Researcher: The target is a lithostathine-1-alpha-like protein from skates (Rajidae).

Target sequence: MPAASYTKDNVFIRAEKTWIEAQNFCRVEHSDLVSIQSLEENALVAQVLQSDMPAWIGLFNRHQSEYSWMWANGDEFIYSNWDNFYPMDYATMSVCVIMLNGRWKDVPCDFKFSFVCYRG

Starting minibinder: MRRRRRARLFSFRFRVGGRTIEIVAAVGEIPSDDDNTIVYMVDIFVNVDDRGWLIVTIYVYVPR

In silico complex, binder last:
């Protein structure tokens, strides 16, 4: 056996949903939208995606008085893999994050994409 | 630290041959070392009949 035993798996869901709808789906069917805490976890998530397909991950920013990135499952924001020149940092707008080709882009949360849950 | 760059969104929605096409462009000015050139990064999001977004990234170089 490899040294690490994985207690959760990433699940790619091909269903075009807004970020909130995708989160609700994950919470009913799985645990939550995926959280990514390291380069290694980022690679595992990228592996479940088809090339060039954008997918929601669990990162969002409500953009109230501070621009504060938060994971849906409550994990601390300590790792990022933003695409070149991202985040765009859309002012006064709540934004959510997609993965595309292993890198992250912030986009409006009401866009519809496929998404990645993790399974506990 | 964090420099707030306000991206601009431009959206366009129309019908062609019974299809609904939505195009959204997210445009942000990005740093350039060339004082005579402004660089914009433009992500173009295209959605046909609400079936999902295709994303294309382009860079636009503009003389000052």

Modeller: Every structure and every change in binding described here is computed, not measured.

Researcher: In which direction does the binder mutation L54F push binding?

Modeller: Neither way; predicted binding stays put. Position 54, on the binder's fourth strand, has no steady contact with the target as either leucine or phenylalanine, so the ring has little to offer here. Elsewhere, binder Tyr59 comes away from target Phe85. The starting design remains the template, meaning the best design so far, on which each mutant is built.

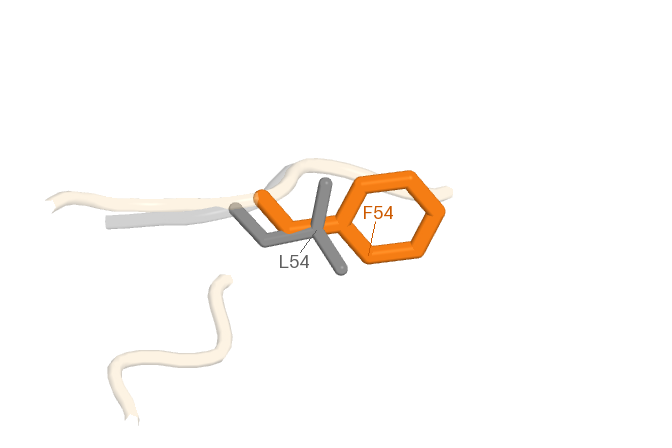
L54F, with no target residue near enough to draw; close-ups show the old side chain in gray, the new one in orange and target residues in blue. Dashes in these pictures mark polar contacts in a single prediction; the discussion ignores those that don't recur across predictions.

Researcher: Is the W53Y mutant a stronger binder?

Modeller: No, it is predicted to be far weaker. Trp53, also on the fourth strand, rests against target Phe113, whereas the tyrosine mutant has no reliable placement on the target. The smaller, more polar ring may cover that greasy patch less well.

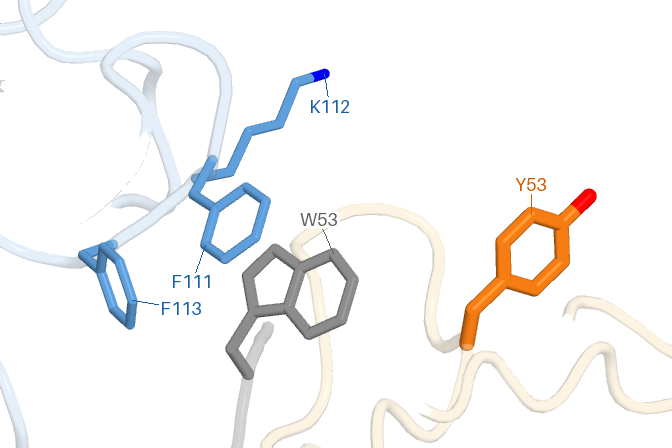
W53Y laid onto the template's pose, beside target Phe111, Lys112 and Phe113.

Researcher: How would M41V change the binder's engagement with the target?

Modeller: It greatly weakens predicted engagement. Met41, on the third strand, lies against the target's Phe85, Tyr86 and Met88. With valine, no convincing complex emerges. A short, branched side chain probably cannot follow this hydrophobic loop as flexible methionine does.

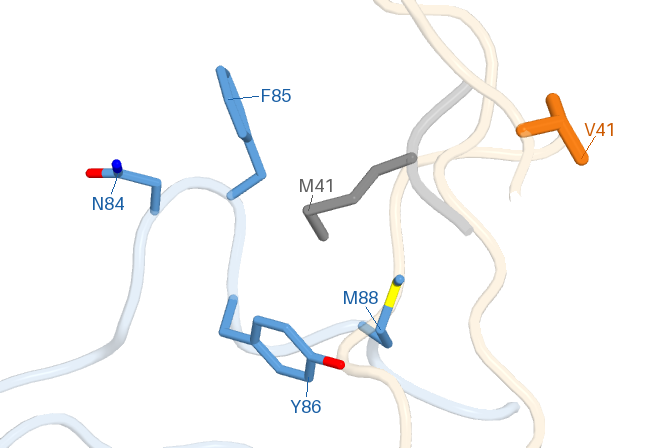
M41V laid onto the template's pose, near target Asn84, Phe85, Tyr86 and Met88.

Researcher: Does R4Q loosen the binder's hold?

Modeller: No, the modelled hold is about the same, and the template stands. Arg4, in the binder's opening loop, only grazes target Asp89, and glutamine finds no steady partner. Binder Met41 also slips off target Met88. The positive charge seems to contribute little in this design.

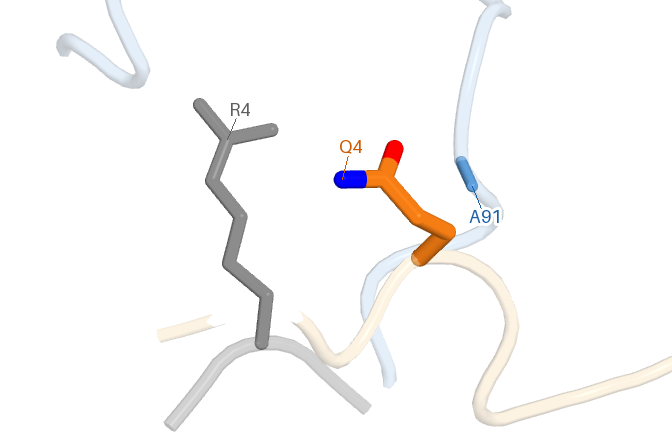
R4Q, with the old binder laid onto the new pose, near target Ala91.

Researcher: True or false: the T57E mutant binds less tightly than the template.

Modeller: True, far less tightly by prediction. Thr57, on the fourth strand, brushes target Lys105. Glutamate might seem a natural partner for that lysine, yet the mutant's position on the target becomes uncertain. Binder Asp43 already pairs with Lys105, so another acid nearby may be repelled or awkwardly buried.

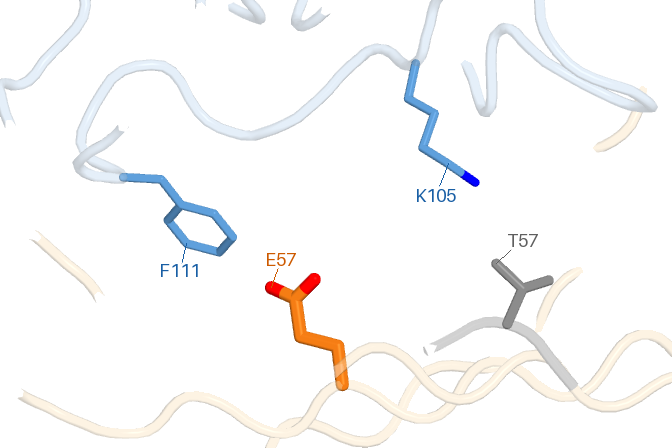
T57E laid onto the template's pose, with target Lys105 and Phe111.

Researcher: Should Y59M be considered a gain-of-binding mutation?

Modeller: No, it is computed to be neutral, so it isn't kept. Tyr59, on the fourth strand, leans on target Phe85, which methionine only skims. That aromatic contact appears dispensable.

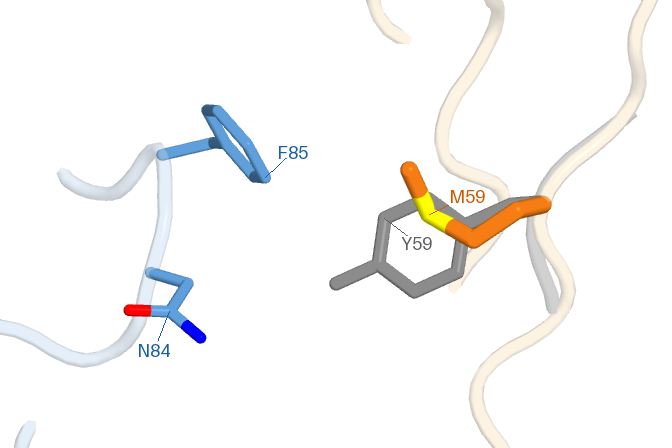
Y59M beside target Asn84 and Phe85.

Researcher: Which way does N47L move binding?

Modeller: Upward, in the prediction, and this mutant becomes the template. Asn47, on the third strand, has no lasting target contact, while leucine settles against target Phe111, a good match for a nonpolar side chain.

The surroundings shift too. Binder Asp50 now lies against target Lys112 and hydrogen-bonds with it backbone to backbone, and binder Arg51 meets target Glu16. Meanwhile, binder Trp53, Ile55 and Tyr59 leave target Phe113, Pro54 and Phe85, respectively. The gain may reflect this reseating as well as the leucine's own contact.

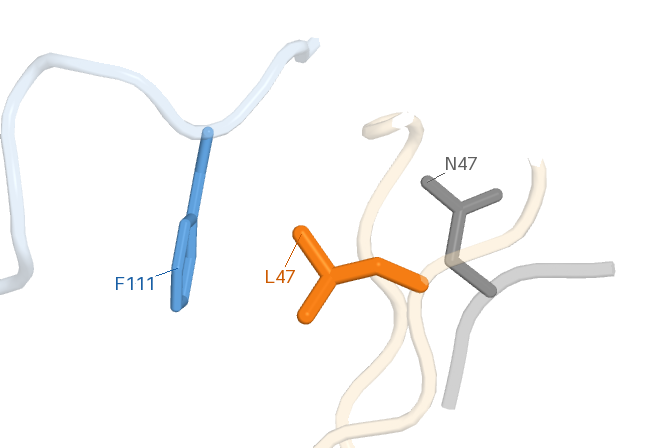
N47L beside target Phe111.

Researcher: Does A7P make a stronger binder?

Modeller: No, a weaker one is expected. Ala7, in the opening loop, makes backbone hydrogen bonds with target Met88 and Asp89 and nestles against Met88 and Tyr90. Proline retains only the packing on Met88. It has no backbone NH to donate and restricts the chain's shape, either of which could undo the pairing.

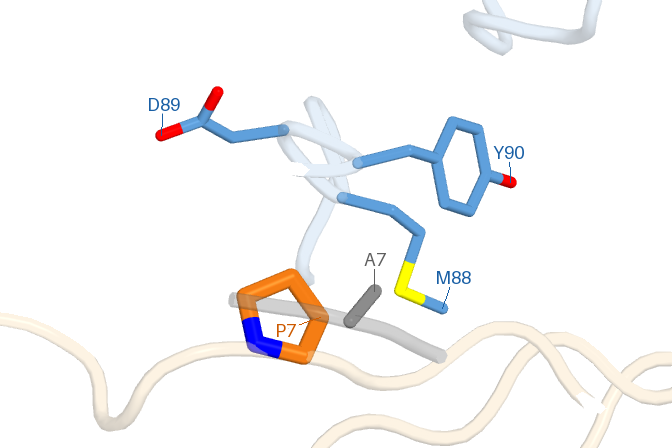
A7P with target Met88, Asp89 and Tyr90.

Researcher: What does M41Q do to engagement?

Modeller: It weakens the modelled engagement. In this template, Met41 contacts target Phe85 and Tyr86, but glutamine keeps only Phe85. Binder Arg6, Leu9 and Pro31 also lose contacts, although binder Arg51 reaches target Lys112. Glutamine has roughly methionine's length with a polar tip. Taken with valine, this suggests the site needs both reach and nonpolar character.

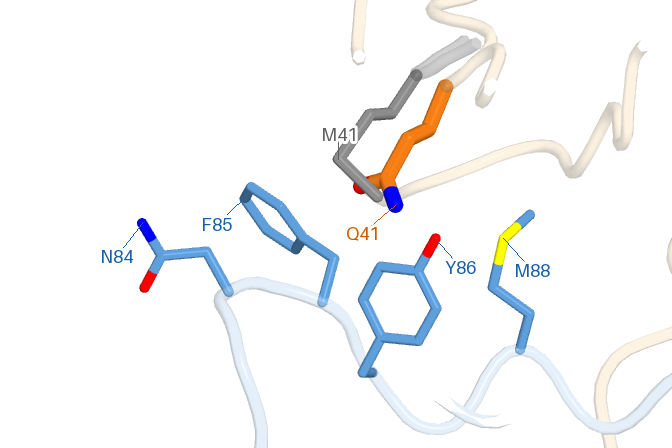
M41Q near target Asn84, Phe85, Tyr86 and Met88.

Researcher: Does A7V reduce how well the binder holds on?

Modeller: Yes, the predicted hold is reduced. Valine preserves alanine's packing against target Met88 and Tyr90, but the backbone hydrogen bonds disappear, and binder Arg6 leaves target Ala91. Valine has a backbone NH, so proline's lack of one is unlikely to be the whole story. Both replacements may be too bulky near the backbone for the chains to pair.

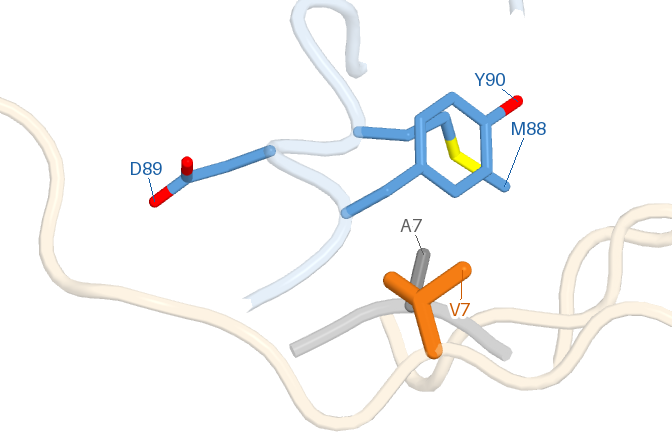
A7V with target Met88, Asp89 and Tyr90.

Researcher: True or false: G28K leaves the binder less tightly bound than the template.

Modeller: False; it is predicted to bind more tightly, and it joins N47L in the template. Gly28, on the second strand, makes only glancing contact with target Met88. Lysine lies along Met88 and hydrogen-bonds to the backbone of target Phe85 and Pro87. It seems to serve both needs of this loop, with a hydrocarbon stem for packing and an amino tip for the carbonyl oxygens.

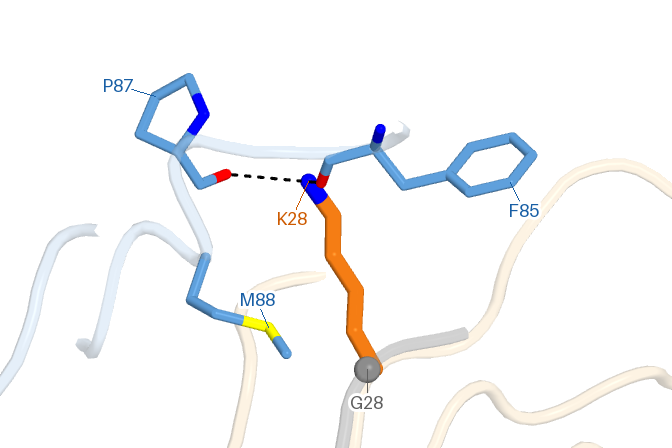
G28K with target Phe85, Pro87 and Met88.

Researcher: Does G52S count as a gain of binding?

Modeller: No, it is a computed loss. Gly52, on the fourth strand, forms a backbone hydrogen bond with target Lys112, whereas serine merely brushes target Lys112 and Glu16. Binder Asp50 loses its backbone bond to Lys112 too, and binder Leu47 and Leu9 leave target Phe111 and Pro108, respectively. Binder Ile55 picks up target Pro54 and Phe113, without making up the difference. Glycine's small size or backbone freedom probably permits the close approach.

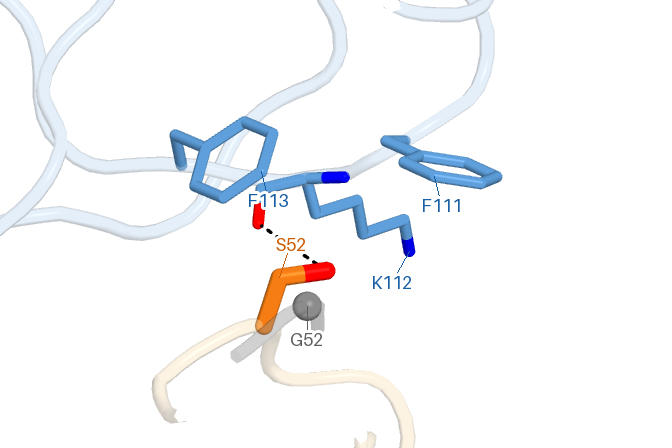
G52S near target Phe111, Lys112 and Phe113.

Researcher: In which direction does D43H push binding?

Modeller: Sharply downward, according to the prediction. Asp43, on the third strand, forms a salt bridge with target Lys105, and both rests against and hydrogen-bonds to target Tyr86. The histidine mutant has no dependable binding mode. Histidine is larger and lacks the negative charge, so it presumably cannot take over this polar anchor.

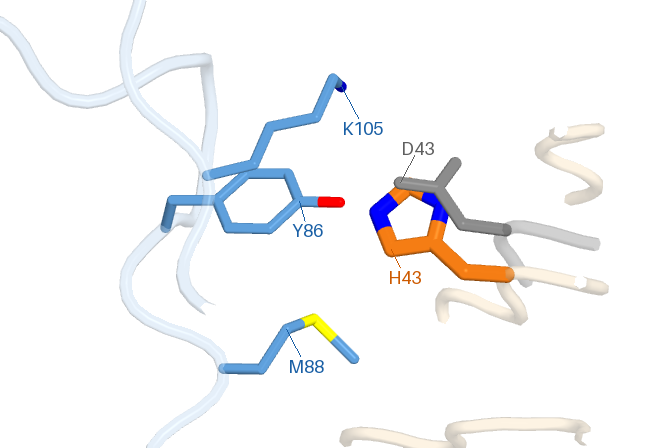
D43H with target Tyr86, Met88 and Lys105.

Researcher: Is the L9F mutant a stronger binder?

Modeller: No, it is modelled as weaker. Leu9, on the first strand, sits against target Tyr90, Met93 and Pro108. Phenylalanine touches the same residues, and binder Asp43 even adds contact with target Met88, so the contacts don't explain the loss. A flat ring may simply fit less comfortably.

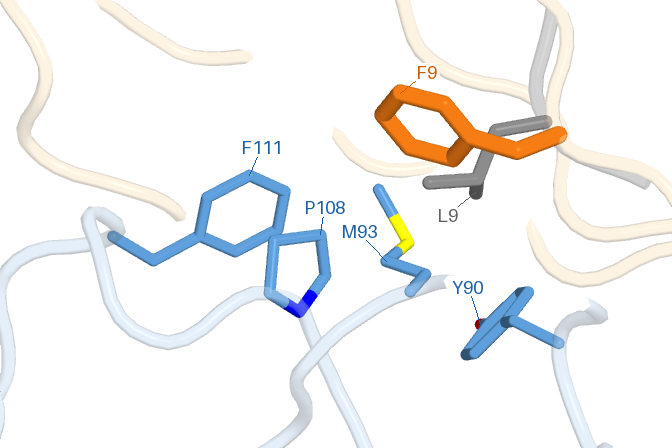
L9F among target Tyr90, Met93, Pro108 and Phe111.

Researcher: How would I30F affect engagement?

Modeller: Predicted engagement weakens. Ile30, in the loop after the second strand, packs against target Phe85, and so does its replacement. Binder Pro31 loses contact with Phe85 while binder Tyr59 regains it. That exchange offers no clear cause, but an extra ring beside Phe85 brings no advantage here.

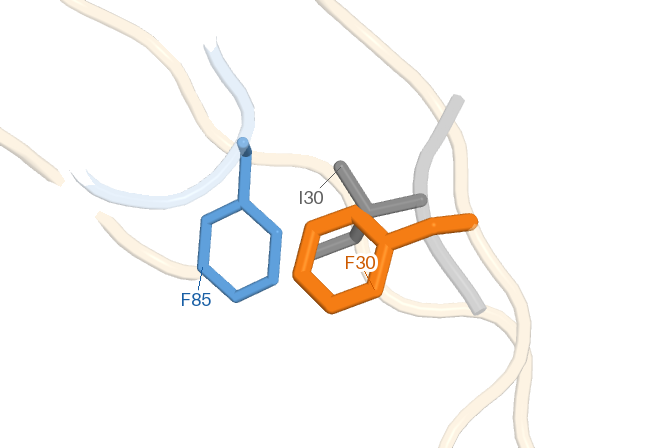
I30F beside target Phe85.

Researcher: Does L9Y loosen the hold?

Modeller: Yes, a looser hold is expected. Tyrosine keeps leucine's contacts with target Tyr90 and Pro108 but trades Met93 for Phe111, and binder Arg6 loses a salt bridge with target Asp89. Since phenylalanine also fares worse, the aromatic shape is a likelier problem than the hydroxyl alone.

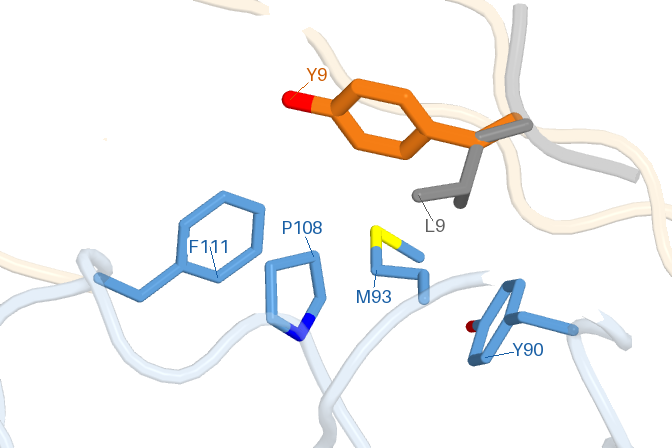
L9Y among target Tyr90, Met93, Pro108 and Phe111.

Researcher: True or false: on the current template, the L54F mutant binds less tightly.

Modeller: False; predicted binding is tighter, and the mutation is carried forward. With N47L and G28K in place, Leu54 already touches target Leu100. Phenylalanine keeps that contact and extends to target Lys105, plausibly lying against its hydrocarbon stem. The same mutation is neutral in the starting design, where this position has no steady partner. A larger side chain seems to pay off only once the target is within reach.

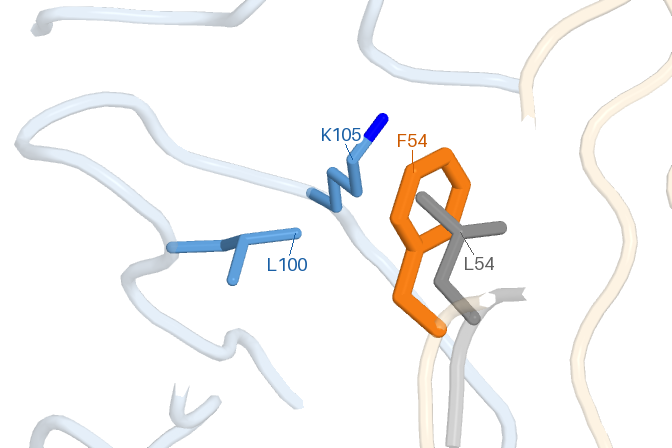
L54F with target Leu100 and Lys105.

Researcher: Should A26L be considered a gain-of-binding mutation?

Modeller: No, predicted binding is about level, and the template is unchanged. Ala26, on the second strand, grazes target Met88 and Tyr90. Leucine also approaches target Tyr86, Asp106 and Val107, but all only lightly. Binder Phe45 gains target Ile98 and Phe113, and binder Arg4 forms a salt bridge with target Asp89, while binder Leu9 loses target Tyr90 and Met93. These shifts may cancel out.

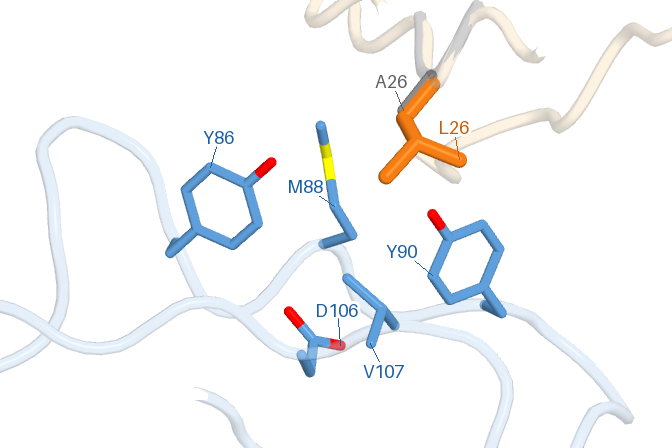
A26L near target Tyr86, Met88, Tyr90, Asp106 and Val107.

Researcher: Which way does D43Y move binding?

Modeller: Steeply downward in the modelling. Tyrosine removes the carboxylate that links Asp43 to target Lys105 and Tyr86, and no trustworthy pose remains. As with histidine, lost charge and added bulk come together, so either or both could be responsible.

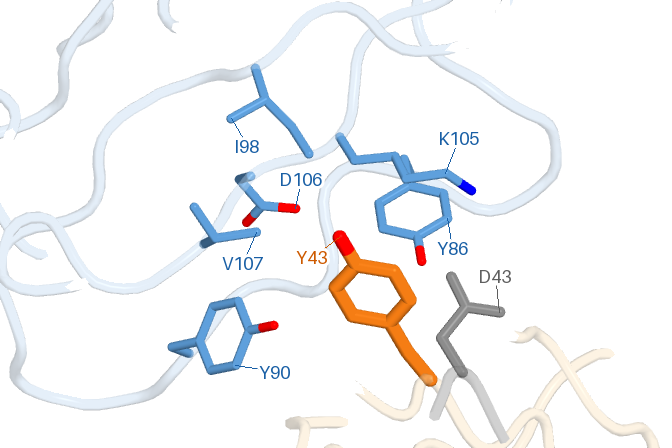
D43Y laid onto a view of target Tyr86, Tyr90, Ile98, Lys105, Asp106 and Val107.

Researcher: Which design comes out best overall?

Modeller: The one carrying N47L, G28K and L54F. Its predicted binding is far better than the starting design's, and its interface is modelled with confidence.

Final sequence: MRRRRRARLFSFRFRVGGRTIEIVAAVKEIPSDDDNTIVYMVDIFVLVDDRGWFIVTIYVYVPR

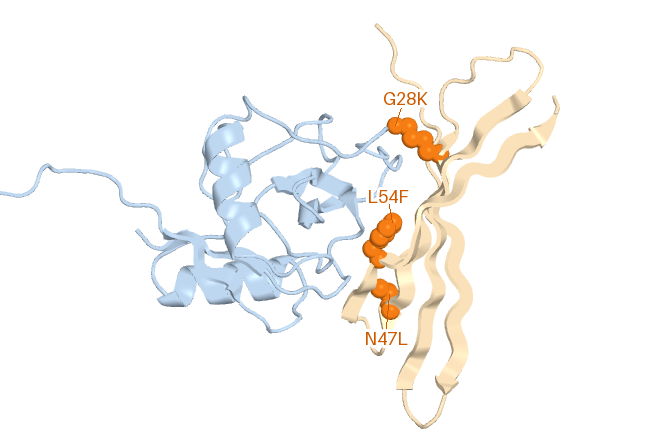
The whole final complex, with the target in pale blue, the binder in pale orange and side chains that differ from the start as orange spheres.

Researcher: What does this target want from a binder?

Modeller: The predictions favor well-fitted hydrophobic packing, secured by hydrogen bonds and a salt bridge. Binder position 43 does best as aspartate, pairing with target Lys105 and Tyr86. The target loop from Phe85 to Met88 suits a long, nonpolar methionine at binder position 41, isoleucine at 30, and a lysine at 28 that reaches its backbone.

Leucine is favored at binder position 9, against target Tyr90, Met93 and Pro108, and at 47, against target Phe111. Binder Val24 and Phe45 add packing on target Phe111 and Val107, respectively, though no mutant tests them. Phenylalanine helps at 54 once it can reach target Leu100 and Lys105. Where the backbones meet, the preference is for small residues, namely binder Ala7 beside target Met88 and Gly52 beside target Lys112.

The predictions argue against added bulk at binder positions 7 and 52, aromatic rings at 9, 30 and 43, a short or polar side chain at 41 and, at least in the starting design, tyrosine in place of Trp53 or glutamate at 57.